Engineer: The target is a bacterial large polyvalent protein-associated domain-containing protein, or possibly one domain of it: MGIEEILQRDSKYKYMLLGRMQSDCEYYLGFGNRNQSRLWAGNEEKQIEYMKQLYNSFDEDEKPQWLSMSQILDYARQMIPSAE

The starting binder is a nanobody, numbered sequentially along its chain: QVQLQESGGGLVQPGGSLRLSCAASGFTFSDYFESWVRQAPEKGLEWVSTINPFSGFAYYKDSVKGRFTVSRDNAKNTLYLQMNSLKPEDAAQYYCARGRSFLTPSSLGRLPLRGQGTQVTVSS

A model of the two together, with the target as the first chain:
Amino acid sequence: MGIEEILQRDSKYKYMLLGRMQSDCEYYLGFGNRNQSRLWAGNEEKQIEYMKQLYNSFDEDEKPQWLSMSQILDYARQMIPSAE
Amino acid sequence: QVQLQESGGGLVQPGGSLRLSCAASGFTFSDYFESWVRQAPEKGLEWVSTINPFSGFAYYKDSVKGRFTVSRDNAKNTLYLQMNSLKPEDAAQYYCARGRSFLTPSSLGRLPLRGQGTQVTVSS
């Protein structure tokens, strides 16, 4: 299922997937020792890109209370070496 | 008041199996991440497994993958750990823990909420 199809799903599905993708990042950065095989999107750059698109797909009053764009950018900084 | 109570530990031979339980009360069980951690004598806490409450997806320490299975029953507010093919290195006091987010190495060092634990002993 591609990102475009995912963005058309209901809010319950999108919250669940975003929460799963956050957990994948936490595992990757913690006990998972940066193993990209557990990232839902397959690699670090796609993982962050999809999380941004999912987060932004919610109207402001429907944004998840348990995740912010600031946190997503923090995952990006830790998971993807800065553009060098 | 929040309570976690581990049970199901015991003495088993290498290669044997045990099923641990963690009964939870005083909070909405399905809203929290649940983890199993363990502690051998005179050692620090070691992460074993975490289950995401929303997706149901589970994560495991590499050395237990394929041998341990975490699961939960939201109707009973109970977390389970099925342990198969037990090895001497698995012997430890096992605790369940909850958190609002995925357990990390840093939050493990500050782990504030767990039960009293249940002892798993693997005899040679």

How does it sit on the target?

Analyst: The prediction cannot place it reliably, so its contacts are unknown. Every structure and binding outcome here is computed rather than measured.

Engineer: Does Y59A, in the binder's CDR2, leave binding better or worse than at the start?

Analyst: Worse, by prediction. Alanine removes an aromatic ring and its hydroxyl, but neither version has a dependable pose to show what they touch. The start remains the working design.

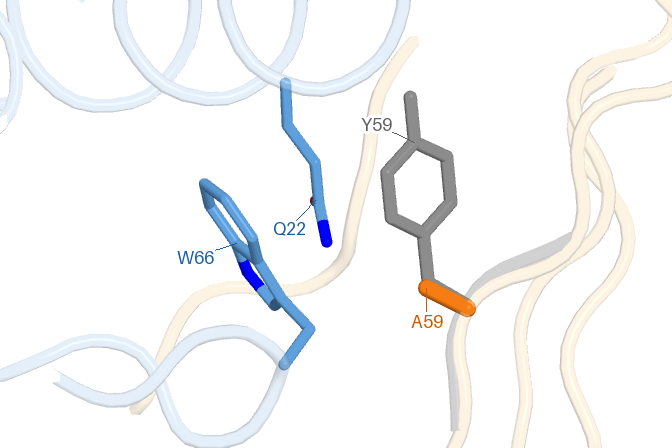
Y59A near target Q22 and W66, with the old binder laid onto the new pose, the old side chain gray, the new orange and target residues blue. The close-ups each come from a single predicted structure, whose polar contacts are dashed; only those that persist from model to model count as bonds in the text.

Engineer: Would you expect P105N, in CDR3, to destabilise the complex?

Analyst: Yes, it is predicted to be less stable. Replacing proline may loosen the loop, though with both placements uncertain, contacts cannot explain the result.

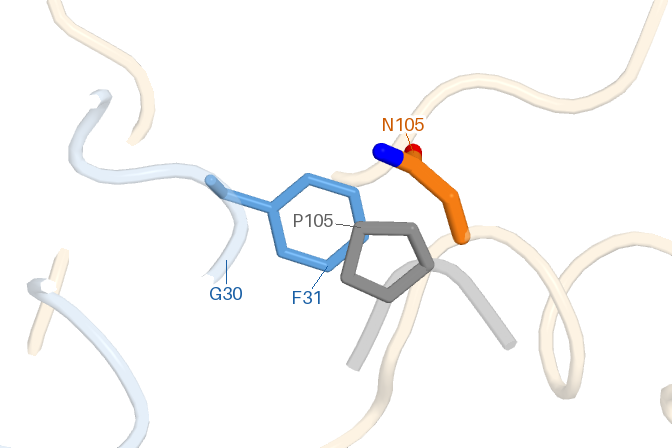
P105N beside target G30 and F31.

Engineer: Is the CDR2 mutant F57L going to bind worse?

Analyst: Yes, it is expected to. Leucine stays hydrophobic but lacks the flat ring. Again, there is no trustworthy pose to interpret.

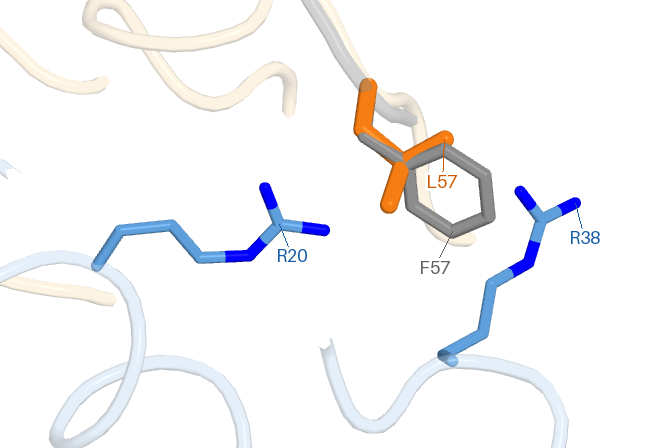
F57L near target R20 and R38, with the old binder laid onto the new pose.

Engineer: With F54H, also in CDR2, is binding tightened or loosened?

Analyst: Tightened, in the model. The binder now takes a credible pose, with H54 resting against target W66. A smaller, more polar ring may suit that spot better than phenylalanine. F54H enters the working design.

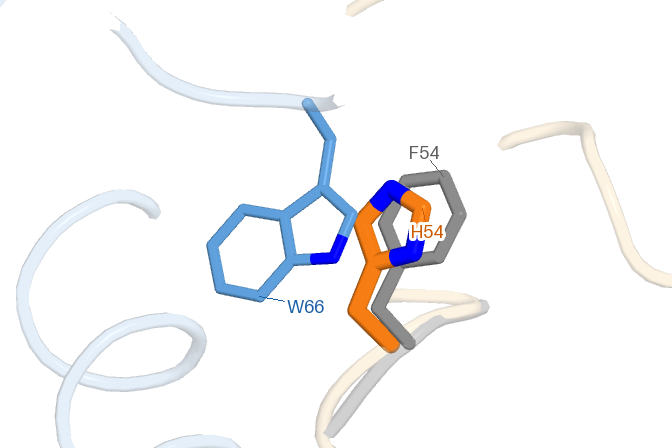
F54H beside target W66, with the old binder laid onto the new pose.

Engineer: Does T104Y, in CDR3, bind better or worse than that working design?

Analyst: Far worse, as computed. T104 only grazes target F31, and with tyrosine the binder can no longer be placed reliably. There may be too little room for a large ring.

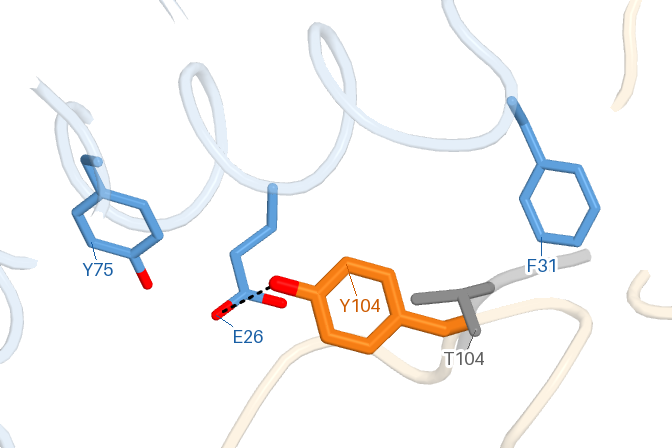
T104Y with target E26, F31 and Y75.

Engineer: Would L108F, further along CDR3, destabilise the complex?

Analyst: Yes, predicted stability falls. L108 lies against target F31, while the mutant's pose is uncertain. Phenylalanine could in principle pair with that ring, but may be too bulky here.

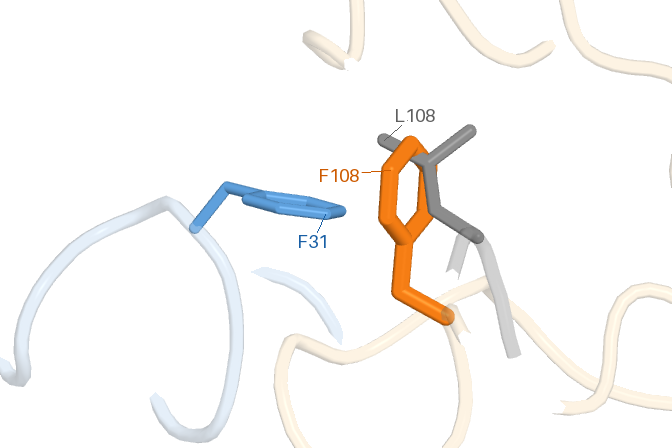
L108F beside target F31.

Engineer: Is L103P, in the same loop, going to bind worse?

Analyst: No, it is predicted to bind better. L103 packs against target F31, whereas proline only brushes it, and binder L108 loses its contact there too. The contacts therefore don't explain the gain; perhaps proline favors a useful loop shape. The working design becomes F54H/L103P.

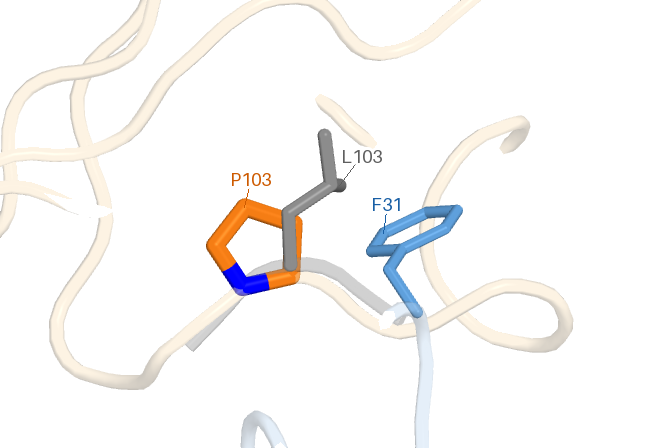
L103P beside target F31.

Engineer: Does F102Y, next door, tighten or loosen binding?

Analyst: It loosens it greatly, in the model. F102 touches target S23, E26 and Y27, and its backbone hydrogen-bonds to E26. Tyrosine keeps only the packing against E26. Binder S55 gains contact with target G19, but binder Y59 loses hydrogen bonds to the backbone of target R20 and D24. The added hydroxyl seems hard to accommodate against this helix.

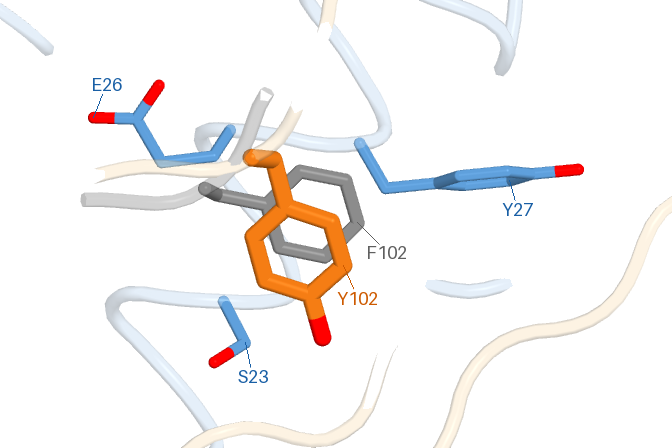
F102Y with target S23, E26 and Y27.

Engineer: Does P103R leave the binder better or worse off?

Analyst: Its predicted binding is far worse. Proline's light touch on target F31 gives way to an unresolved pose. A flexible, charged residue may suit neither the loop's shape nor its hydrophobic neighbour. P103 stays.

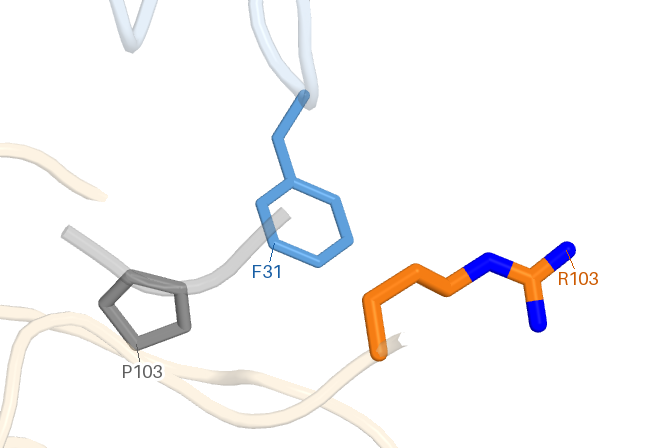
P103R near target F31, with the mutant laid onto the earlier design's pose.

Engineer: Would you expect P105G to destabilise the complex?

Analyst: Yes, the modelled complex is less stable. Binder P105 sits against G30 and F31 in a target loop, while glycine merely skims F31. Removing the ring probably costs both packing and rigidity.

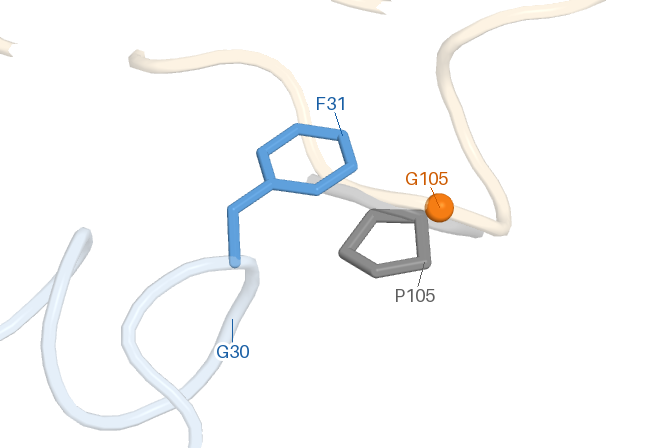
P105G beside target G30 and F31.

Engineer: Is P105L going to bind worse?

Analyst: Yes, by prediction. Leucine keeps the contact with target F31 but misses G30. Since asparagine and glycine also fall short, proline's shape seems to matter beyond hydrophobicity alone.

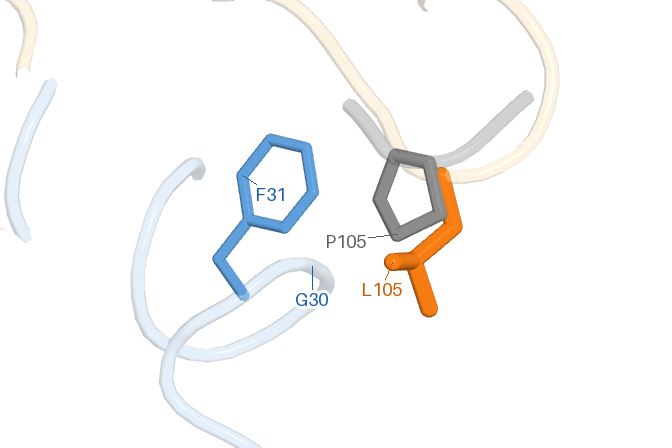
P105L beside target G30 and F31.

Engineer: With F102L, is binding tightened or loosened?

Analyst: Tightened, as computed. Leucine gives up packing against target S23 and E26, but keeps the Y27 contact and the backbone hydrogen bond to E26. Target S23 loses packing with binder N52 while gaining it with binder F33, plus a hydrogen bond from binder Y59. Binder T104 also settles against target G30. A smaller nonpolar side chain may let its neighbours seat better, which would also fit tyrosine's result. The working design is now F54H/F102L/L103P.

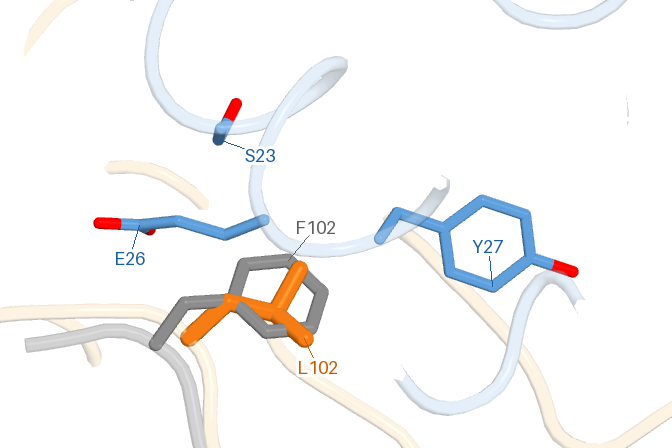
F102L with target S23, E26 and Y27.

Engineer: Tell me whether the CDR2 mutant S55D binds the target better or worse than the working design.

Analyst: Far worse, the prediction says. Like serine, aspartate touches target M16 and R20, and it adds a salt bridge to R20. Binder F57, Y60 and L108 also gain contacts with target R38, Y27 and F31, respectively. But binder H54 leaves target W66, and hydrogen bonds vanish from binder N52 to the target G19 backbone and from binder Y59 to target S23. The new interactions apparently cannot repay those losses.

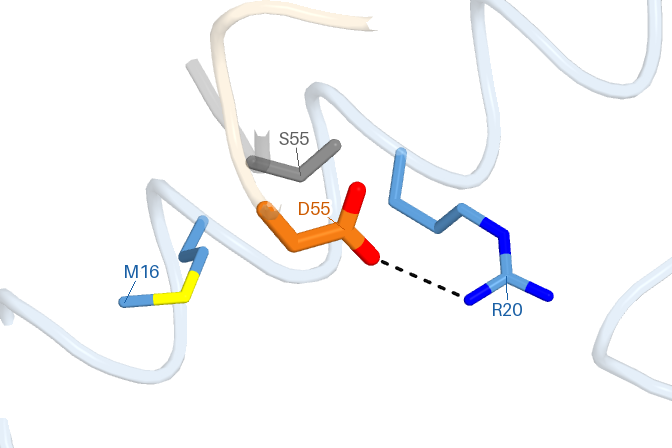
S55D beside target M16 and R20.

Engineer: Would S55G destabilise the complex?

Analyst: Yes, severely, in the model. Glycine has no steady contact to replace serine's with target M16 and R20, and the pose shifts. Binder F57 reaches target S23, but binder F33 leaves it, and binder N52 loses its hydrogen bonds to target G19 and S23. Taken with aspartate, this suggests that small, neutral serine helps position CDR2.

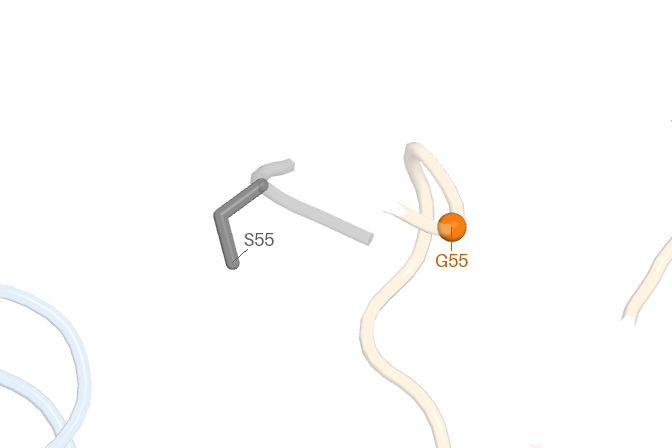
S55G, with the old binder laid onto the new pose and no target residue close enough to draw.

Engineer: Is Y59R going to bind worse?

Analyst: Yes, it is expected to bind far worse. Binder Y59 lies across target S23, D24 and Y27, hydrogen-bonding to the first two. With arginine, no reliable pose emerges. Its charge might seem to suit D24, but it probably cannot replace a rigid ring with a well-placed hydroxyl, which alanine also lacks.

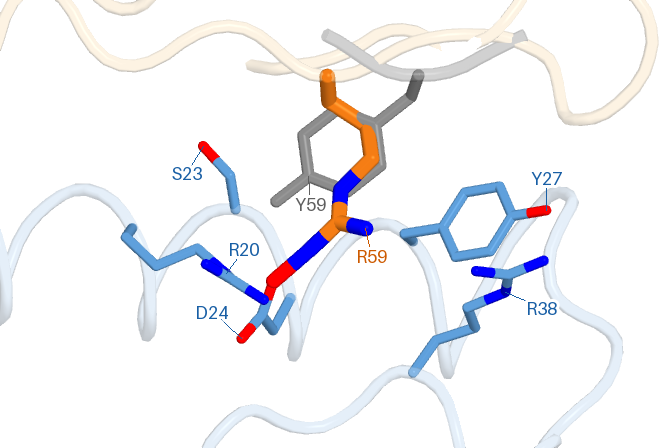
Y59R with target R20, S23, D24, Y27 and R38.

Engineer: On the current working design, does F57L tighten or loosen binding?

Analyst: It loosens predicted binding sharply. Either side chain rests on target R20. Binder Y59 gains contact with target R38, while K65 in the binder's framework loses its hydrogen bond to target Y27. An aromatic face may suit arginine better than leucine does, though the contacts only partly explain so large a drop.

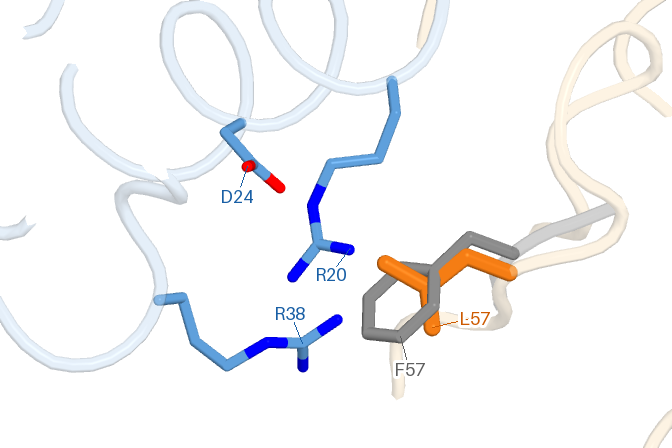
F57L with target R20, D24 and R38.

Engineer: Which design ranks best overall?

Analyst: F54H/F102L/L103P, predicted to bind far better than the start, with moderate confidence in its interface: QVQLQESGGGLVQPGGSLRLSCAASGFTFSDYFESWVRQAPEKGLEWVSTINPHSGFAYYKDSVKGRFTVSRDNAKNTLYLQMNSLKPEDAAQYYCARGRSLPTPSSLGRLPLRGQGTQVTVSS

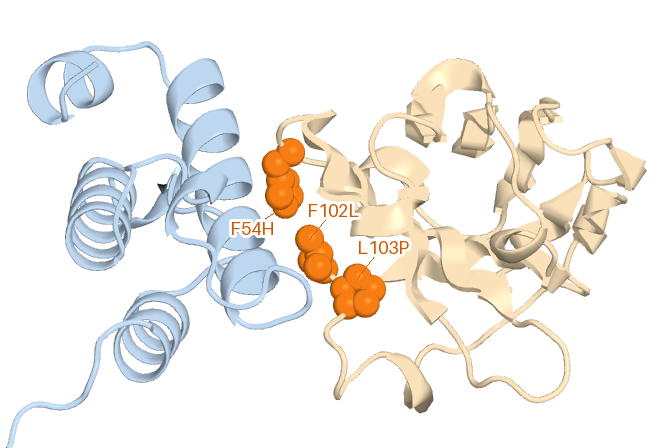
The whole final complex, with the target pale blue, the binder pale orange and side chains that differ from the start as orange spheres.

Engineer: What does this target want from a binder?

Analyst: The predictions favor a CDR2 fitted to the target's helical surface. That means histidine at binder position 54 against target G19 and W66, small neutral serine at 55 against M16 and R20, an aromatic ring at 57 on R20, and tyrosine at 59 hydrogen-bonding to S23 and D24. Binder F33, W47, N52 and K65 add contacts, though no mutant tests them.

In CDR3, they favor a medium-sized nonpolar leucine at 102 against target Y27, proline at 103, compact threonine at 104 by target G30, and proline at 105 against G30 and F31. They disfavor tyrosine at binder positions 102 and 104, phenylalanine at 108, replacing either proline, glycine at 55, and the charged residues tried at 55 and 59, even with an opposite charge nearby on the target.